The target is the DNA binding domain of 6-O-methylguanine DNA methyltransferase from Alphaproteobacteria.

Target sequence: MRRALLGYVGEIPVGSVVEVATLAEALNLPARHVAHILSRLGDDEAELLPWHRVIPRGGAFTKAQMGRPRTIRQIGLLQAEGVPFVDGDRLDMASVTCWQPPDTHLSTFWADLEDDEPA

Starting antibody Fv, with VH and VL each numbered sequentially: VH: QVQLVQSGAEVKKPGASVKVSCKASGYTFTDYFINWVRQATGQGLEWMGWMNLLVGVTGYAQKFQGRVTMTRNTSISTAYMELSSLRSEDTAVYYCARGGPIGSASFIARMDVWGQGTTVTVSS VL: QSVLTQPPSVSAAPGQKVTISCSGSSSDVDWDGVYWYQQLPGTAPKLLIYSNKKRPSGIPDRFSGSKSGTSATLGITGLQTGDEADYYCGTLDSTKPNYVVFGGGTKLTVL

Modelled complex:
């Protein structure tokens, strides 16, 4: 599950976004589980994977989220890629490019590596 | 030979504007961010803003918002910083500095290549 | 506004080790990675350390970086007279998107 999620995240193009719920639906997981996995990325994973392109529902961050340095960094990374915002805490969802995960093709991406990688 | 070469020194009067150029060579100009940083004599570094050189999006430090404009001409691999309504406090050396690759998750503050600096003197 | 605090000066003899600290609040330093720059007299800054501890190609391993909580440290071993310079830490502001913050700088004197 974790590997499949990170595989999807790694394929999100520069300047595109995907809602947590969209990834959760594609993986048949609760949205909180997806958010939890992404919140616990190691430093090396966070440098390599575009975790910032996974956004909350409707592209709107809550007040609690806005108090987190990681959220401020996410907003900054998105803005630096040219992702449009309506306000400082909300993406312009009418203008953004939303990425859709492929149905099953990505799930085999990690299969060749699973036997060689320790968890 | 990754290199940033800046335009020459400028002397300006208060209220004028200055436009500093920064020409890149030895790498793909639009693959990276550019930063502008200034330093008054005997003082520390002061960040002014960044530009995504591929799509032209900018972010300005709040202190300079409304007075600074960053542009680029991708056909000649050159970035520009224009500062208007100059004051004596704007007297400084102005640097361009290459940021990290566009699309990287940890990169704007990584300034691995710097221009030689452009001295701007604002005097009455 | 975020503030990165550095000592204004440090000194040590050739061959010795010196450390330069960089301190911020939990909102300023902890999650962005800390960068270190050397500025020799009359020159542009040069990147020494990125992402807390990584060295660019060409930077000798006697320069090291570390971070613990809201504090970062630049270490220089085998101190040489050519290391006499100003040293700046930098990071992204954890309270404002894409806002770069520099420390006030530390003058290193080699005696």
């Amino acid at each position: 599950m974790r590997r499949a999620l990170l595989g999807y995240v790694g394929e999100i193009p520069v300047g595109s976004v995907v809602e947590v719920a969209t990834l959760a639906e594609a993986l048949n997981l609760p949205a909180r589980h997806v958010a939890h996995i992404l919140s616990r990325l190691g430093d090396d994973e966070a440098e390599l994977l575009p975790w910032h392109r996974v956004i909350p529902r409707g592209g709107a961050f809550t007040k609690a989220q806005m108090g987190r340095p990681r959220t401020i960094r996410q907003i900054g990374l998105l803005q630096a890629e040219g992702v449009p915002f309506v306000d400082g805490d909300r993406l312009d969802m009418a203008s953004v490019t939303c990425w859709q995960p492929p149905d099953t093709h990505l799930s085999t991406f990690w299969a060749d590596l699973e036997d060689d990688e320790p968890a | 030979q990754v290199q940033l070469v800046q335009s020459g020194a400028e002397v300006k009067k208060p209220g004028a504007s200055v436009k500093v150029s920064c020409k890149a060579s030895g790498y793909t100009f639009t693959d990276y961010f550019i930063n502008w940083v200034r330093q008054a004599t005997g003082q520390g570094l002061e960040w002014m803003g960044w530009m995504n050189l591929l799509v032209g999006v900018t972010g300005y430090a709040q202190k300079f918002q409304g007075r600074v404009t960053m542009t680029r001409n991708t056909s000649i691999s050159t970035a520009y910083m224009e500062l208007s309504s100059l004051r004596s406090e704007d007297t400084a050396v102005y640097y361009c500095a290459r940021g990290g690759p566009i699309g990287s998750a940890s990169f704007i503050a990584r300034m691995d290549v710097w221009g030689q600096g452009t001295t701007v003197t604002v005097s009455s | 506004q975020s503030v990165l605090t550095q000592p204004p000066s440090v000194s040590a003899a050739p061959g010795q080790k010196v450390t330069i600290s960089c301190s911020g609040s939990s909102s300023d330093v902890d999650w962005d990675g800390v960068y270190w720059y050397q500025q020799l007299p009359g020159t542009a800054p040069k990147l020494l350390i990125y992402s807390n501890k990584k060295r660019p190609s060409g930077i000798p391993d006697r320069f090291s970086g570390s971070k613990s909580g809201t504090s970062a440290t630049l270490g220089i071993t085998g101190l040489q007279t050519g290391d006499e310079a100003d040293y700046y830490c930098g990071t992204l502001d954890s309270t404002k998107p894409n806002y770069v913050v520099f420390g006030g700088g530390t003058k290193l004197t080699v005696l």

All structures and outcomes here are computed predictions, and none has been confirmed by experiment.

## Step 1: VL W31Y and P97G

VL W31 in CDR-L1 grazes target R70 and R73, while VL P97 in CDR-L3 rests against target I72 and I75. How would you describe the impact of W31Y with P97G on binding?

Negative, the prediction says, so the starting design remains the baseline. Y31 sits closer to both arginines, and VL S51 and K54 gain polar contacts with target E47 and D44, but G97 only brushes I72 and R73. Losing proline's packing and rigidity may outweigh those gains.

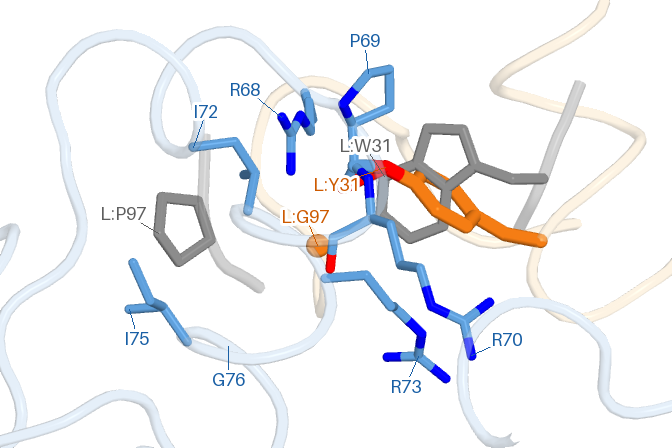
VL W31Y and P97G near target R70, I72, R73 and I75, with old side chains gray, new ones orange and target residues blue. Each close-up shows one of several predicted models, with close polar atoms joined by dashes; the discussion ignores those that don't recur across predictions.

## Step 2: VH W50V and F107M

VH W50 in CDR-H2 and F107 in CDR-H3 both lie against target A80, and F107 also meets target L77. If we swap in W50V and F107M, does the binder hold on any differently?

Yes, it is predicted to lose much of its hold. The variant cannot be placed reliably on the target. Smaller side chains may leave this hydrophobic patch poorly covered, though neither substitution can be blamed alone.

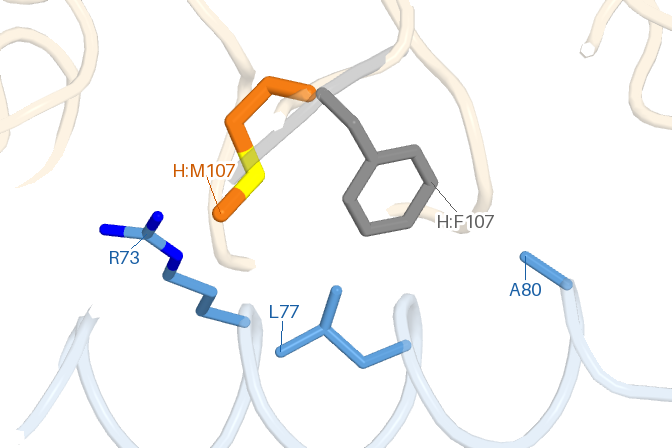
VH F107M, laid onto the earlier design's pose, near target R73, L77 and A80.

## Step 3: VL D32Y and T95V

VL D32 in CDR-L1 lightly contacts target R73, as VL T95 in CDR-L3 does target I72. Is D32Y with T95V expected to increase affinity?

No, a decrease is expected. Y32 leans on R73 and hydrogen bonds to the target backbone at P69 and R73, while V95 stays peripheral. VL P97, however, loses its packing against target I75. That loss, or removing a negative charge beside R73, could be the cost.

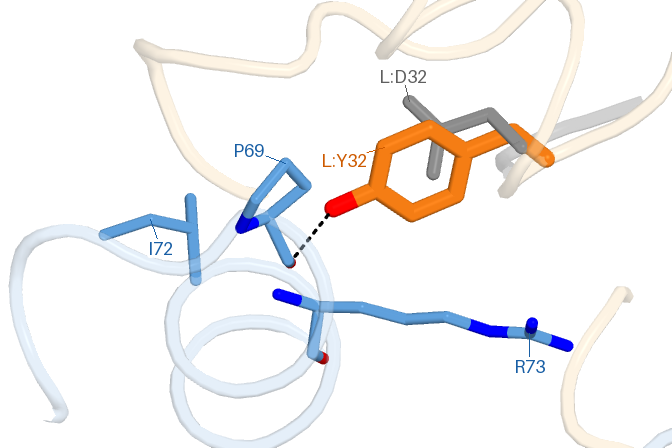
VL D32Y beside target P69, I72 and R73.

## Step 4: VH F107W and VL S94D

VH F107 covers target L77 and A80, and VL S94 in CDR-L3 sits against target P69. What impact do F107W and S94D have on binding?

A strongly negative one is predicted, and no dependable pose emerges. Tryptophan may be too bulky for the space, or aspartate may sit poorly against a nonpolar proline ring.

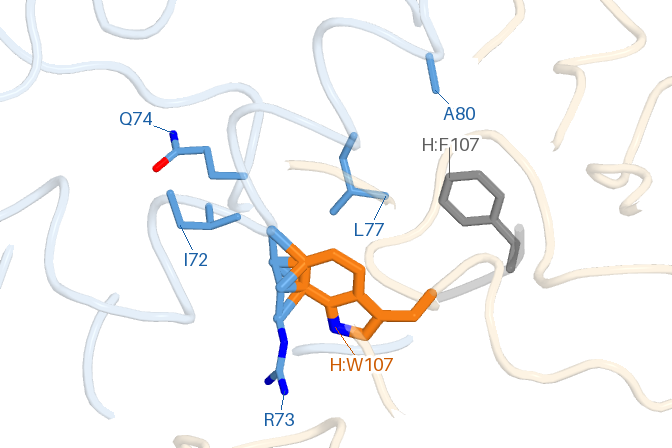
VH F107W among target R73, L77 and A80.

## Step 5: VH A105G

VH A105 in CDR-H3 hydrogen bonds through its backbone to target R73. Does the A105G variant hold onto the target any differently?

Yes, it is predicted to hold on better, and it becomes the baseline. In this structure G105 only skims target E47, while VL W31 gains packing against target R70. Glycine allows backbone shapes that alanine disfavors, so the loop may settle more comfortably.

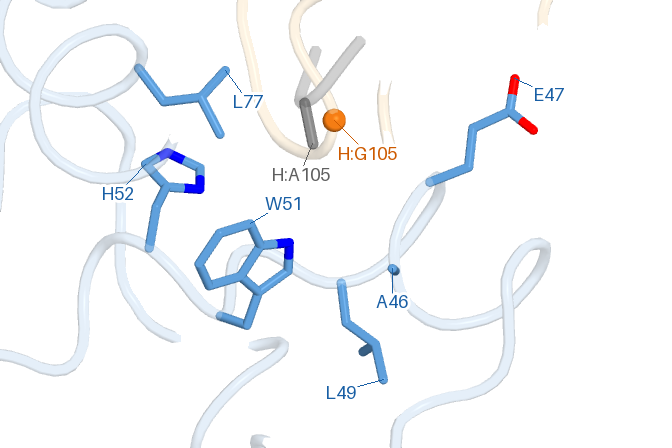
VH A105G near target A46, E47 and L77.

## Step 6: VL P97K

The ring of VL P97 nestles against target I72 and I75. Is P97K expected to raise affinity?

No, a large drop is expected. K97 lies along target I75 and G76 but gives up I72, and new packing of VH L54 and I102 against target V14 does not compensate. A flexible, charged side chain probably suits these isoleucines less well than a compact ring.

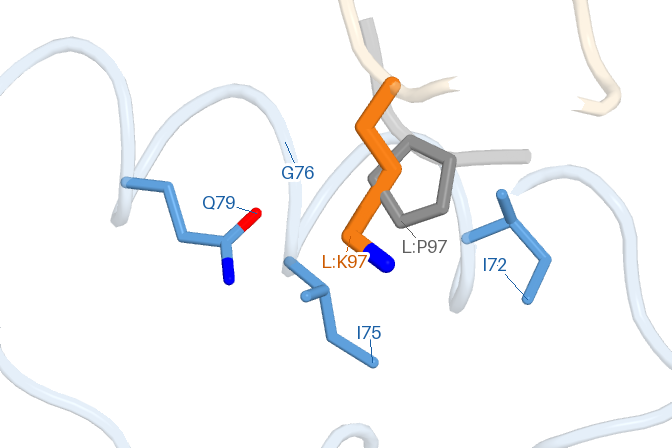
VL P97K beside target I72, I75 and G76.

## Step 7: VH I108Y and VL T95S

VH I108 in CDR-H3 just reaches target A80, and VL T95 just reaches target I72. How would you describe the effect of I108Y with T95S on binding?

Very negative, according to the prediction. The binder's placement becomes uncertain, so contacts cannot explain the result. One possibility is that tyrosine crowds the aromatic residues already gathered around A80.

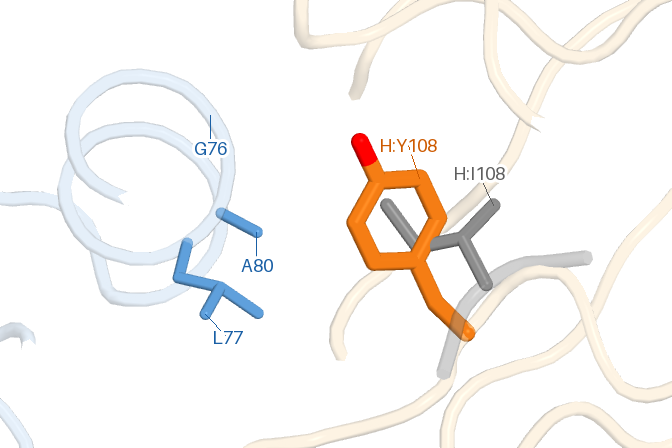
VH I108Y near target G76, L77 and A80.

## Step 8: VH N52D and VL T91Y

VH N52 in CDR-H2 hydrogen bonds to the backbone of target A80, while VL T91 in CDR-L3 has no consistent target contact. If we swap in N52D and T91Y, does the hold change?

Yes, the modelled hold weakens. The binder adopts a different pose, with D52 forming a salt bridge to target R73 and Y91 still lacking a steady partner. Aspartate lacks asparagine's hydrogen bond donor, which may undo the link to A80, although the bulky tyrosine could also disturb the loops.

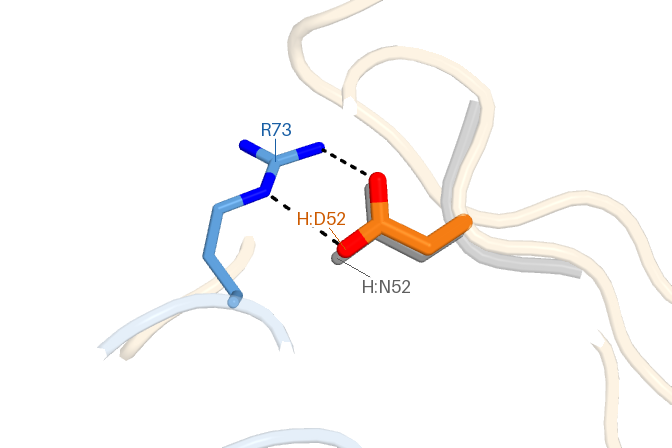
VH N52D and target R73, with the old binder laid onto the new pose.

## Step 9: VH S104R and VL K96R

VH S104 in CDR-H3 brushes target E47, and VL K96 in CDR-L3 brushes target I72. Are S104R and K96R expected to increase affinity?

Yes, an increase is expected, and both join the baseline. Each arginine keeps the same faint contact as its predecessor, so the contacts do not explain the gain. Added positive charge near the acidic E47 may help, but neither substitution is tested alone.

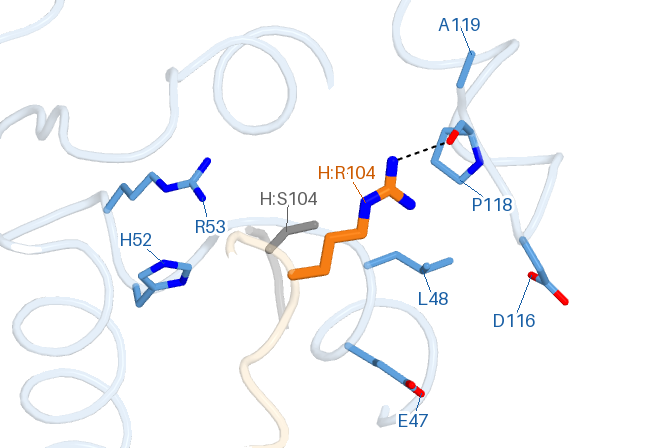
VH S104R near target E47, L48 and R53.

## Step 10: VL P97A and N98T

VL P97 rests on target I72 and I75, while VL N98 lies against target G76 and hydrogen bonds to its backbone. What is the impact of P97A with N98T on binding?

Sharply negative, as computed. A97 contacts target I72 and R73, and T98 meets target G76 and L77 without the hydrogen bond. VL S94 leaves target P69, and VH G105 loses the backbone hydrogen bond it makes to R73 in the baseline. The original pair may position CDR-L3 in a way that supports neighboring contacts.

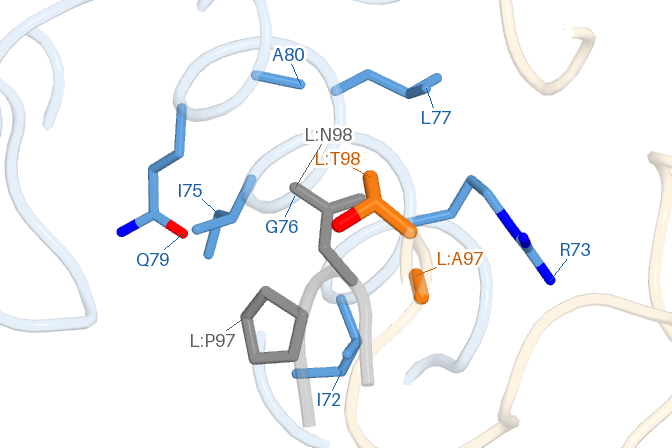
VL P97A and N98T along target I72, R73, I75, G76 and L77.

## Step 11: VH S106M and VL P97L

VH S106 in CDR-H3 grazes target R73 and L77, and VL P97 spans target I72 and I75. With S106M and P97L swapped in, does the binder hold on differently?

Yes, it is predicted to lose hold. M106 presses against target E47, and L97 against target I72 and G76. Packing grows at target V14 and L48, but R73 loses its hydrogen bond with VH G105 and its salt bridge with VL D32. Extra nonpolar contact seems a poor trade for those interactions.

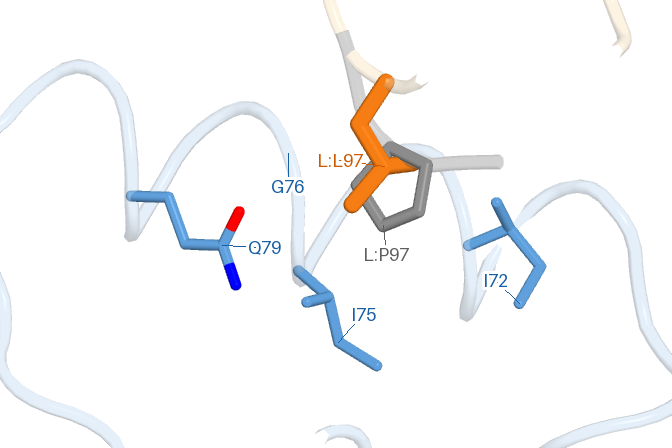
VL P97L beside target I72, I75 and G76.

## Step 12: VL P97K

VL P97 still sits on target I72 and I75, now in a baseline carrying the arginines from step 9. Is P97K expected to increase affinity here?

No, a large decrease is expected. This time the variant has no trustworthy pose, which fits the idea that proline helps hold CDR-L3 in shape.

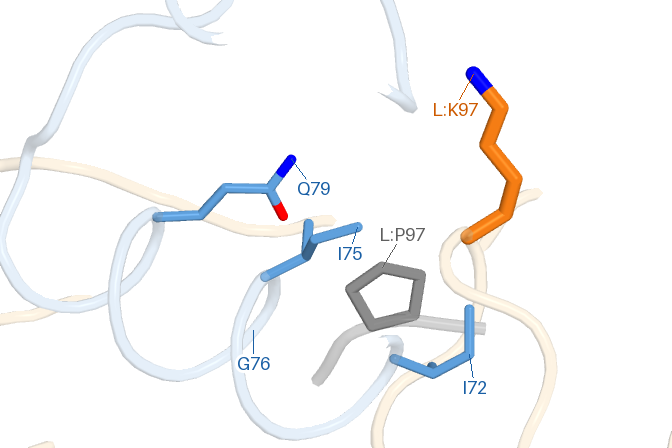
VL P97K, laid onto the earlier design's pose, near target I72, I75 and G76.

## Step 13: VH V57E and VL L92Q

VH V57 in CDR-H2 lightly contacts target Q79 and G82, and VL L92 in CDR-L3 skims target R73. How would you describe the impact of V57E with L92Q?

Strongly negative for predicted binding, with no reliable placement of the binder. Both substitutions put polar groups where hydrophobic ones sit, and these may be costly to shield from water even at the edge of the interface.

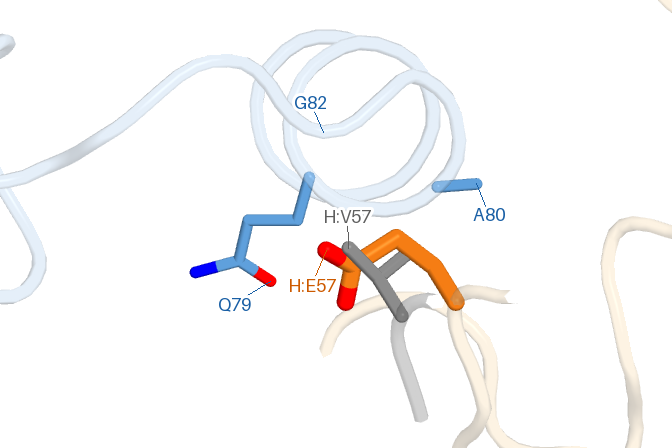
VH V57E near target Q79, A80 and G82.

## Step 14: VH L54G and S106N

VH L54 in CDR-H2 has no lasting target contact, and VH S106 just reaches target R73 and L77. If we swap in L54G and S106N, is the hold any different?

Yes, the modelled hold improves, and both enter the baseline. G54 likewise has no steady partner, and N106 only grazes target E47 and R73, so the contacts offer little explanation. Glycine may relax CDR-H2, or asparagine's amide may suit its charged neighbors.

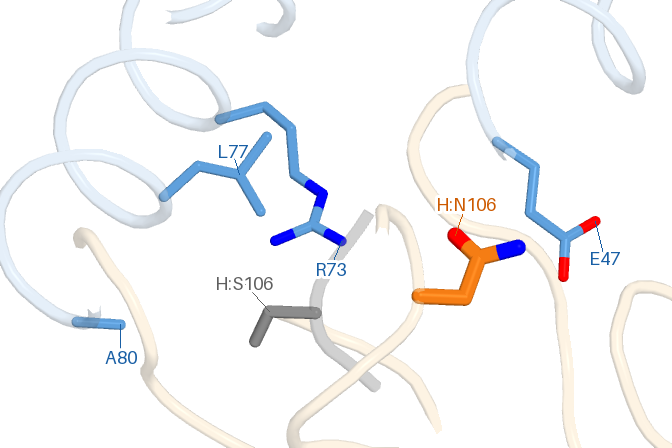
VH S106N among target E47, R73 and L77.

## Step 15: VL P97K

With those VH loops altered, VL P97 continues to lie against target I72 and I75. Is P97K expected to raise affinity on this baseline?

No, a decrease is expected. K97 meets target I75 and G76 and hydrogen bonds to the backbone of target G88. That bond may explain why the penalty is milder than before, but the packing against I72 is again missing.

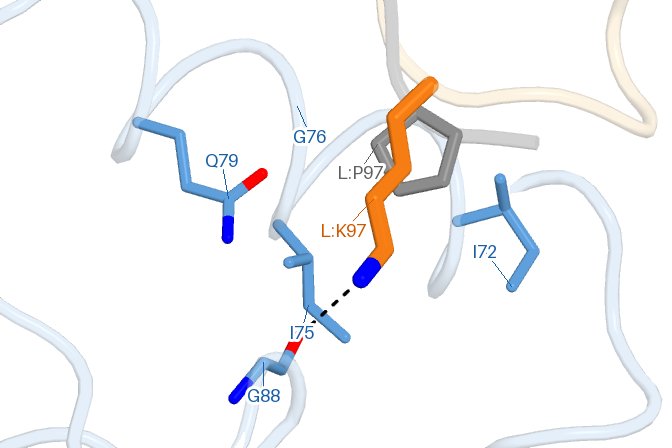
VL P97K near target I72, I75, G76 and G88.

## Step 16: VH I102L

VH I102 in CDR-H3 makes glancing contact with target V14. What impact does I102L have on binding?

A negative one is predicted. L102 has no consistent contact with the target. So faint a lost contact may not be the whole reason, and isoleucine's branching close to the backbone could also help shape the loop.

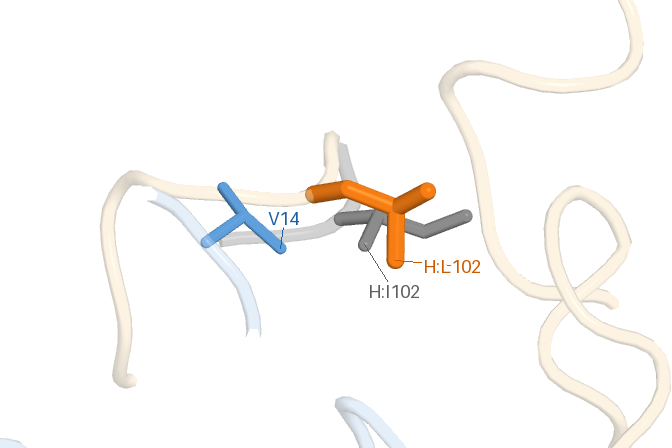
VH I102L and target V14.

## Step 17: VL S51H

VL S51 in CDR-L2 brushes target E47. Does the S51H variant hold onto the target any differently?

Not really: the predicted hold is about the same, and the baseline keeps serine. H51 lies against E47 and hydrogen bonds to it. The new bond may do little more than replace one the glutamate would make with water.

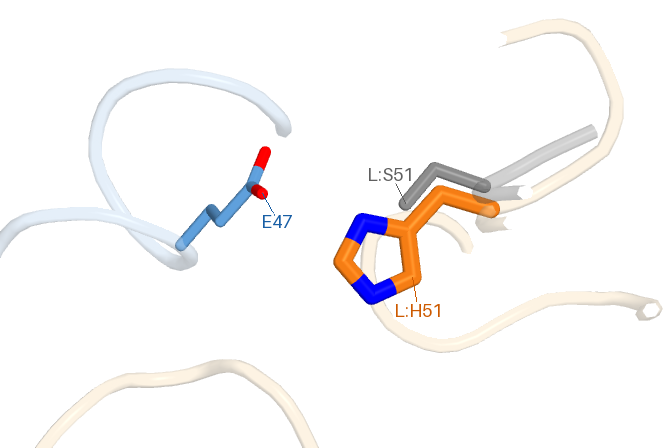
VL S51H beside target E47.

## The resulting design

The best design overall carries VH L54G, S104R, A105G and S106N together with VL K96R. It is predicted to bind far better than the start, and its interface is modelled with confidence.

Its sequence: VH: QVQLVQSGAEVKKPGASVKVSCKASGYTFTDYFINWVRQATGQGLEWMGWMNLGVGVTGYAQKFQGRVTMTRNTSISTAYMELSSLRSEDTAVYYCARGGPIGRGNFIARMDVWGQGTTVTVSS VL: QSVLTQPPSVSAAPGQKVTISCSGSSSDVDWDGVYWYQQLPGTAPKLLIYSNKKRPSGIPDRFSGSKSGTSATLGITGLQTGDEADYYCGTLDSTRPNYVVFGGGTKLTVL

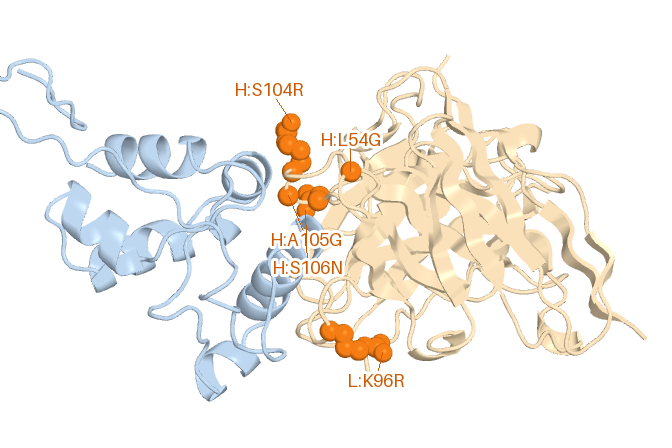
The whole final complex, with the target pale blue, the binder pale orange and side chains that differ from the start as orange spheres.

What does this target want from a binder?

The predictions favor close packing along the target helix from P69 to A80. VH F33 and W50 set aromatic rings against A80, with the nonpolar VH V57 next to target G82. VL S94 meets P69, VL L92 meets target R73, and VL P97 covers target I72 and I75. Proline there is the best-supported preference: lysine alone fares worse on every baseline tried, as do pairs containing glycine, alanine or leucine.

They also favor well-matched polar groups. The amides of VH N52 and VL N98 bond to the target backbone at A80 and G76. The acidic VL D32 pairs with target R73, and the basic VL K54 with target D44 and E47. In CDR-H3, glycines contribute through their backbones, VH G103 bonding to target R53 and VH G105 to target E47 and R73. VH A105G is the only gain traced to a single substitution.

The predictions argue against replacing VL P97 or VH I102. Less certainly, since the evidence comes from pairs, they discourage resizing VH W50, F107 or I108, making VH V57 or VL L92 polar, and giving up VH N52, VL D32 or VL N98. They favor adjusting lightly engaged loop positions while keeping the established contacts intact.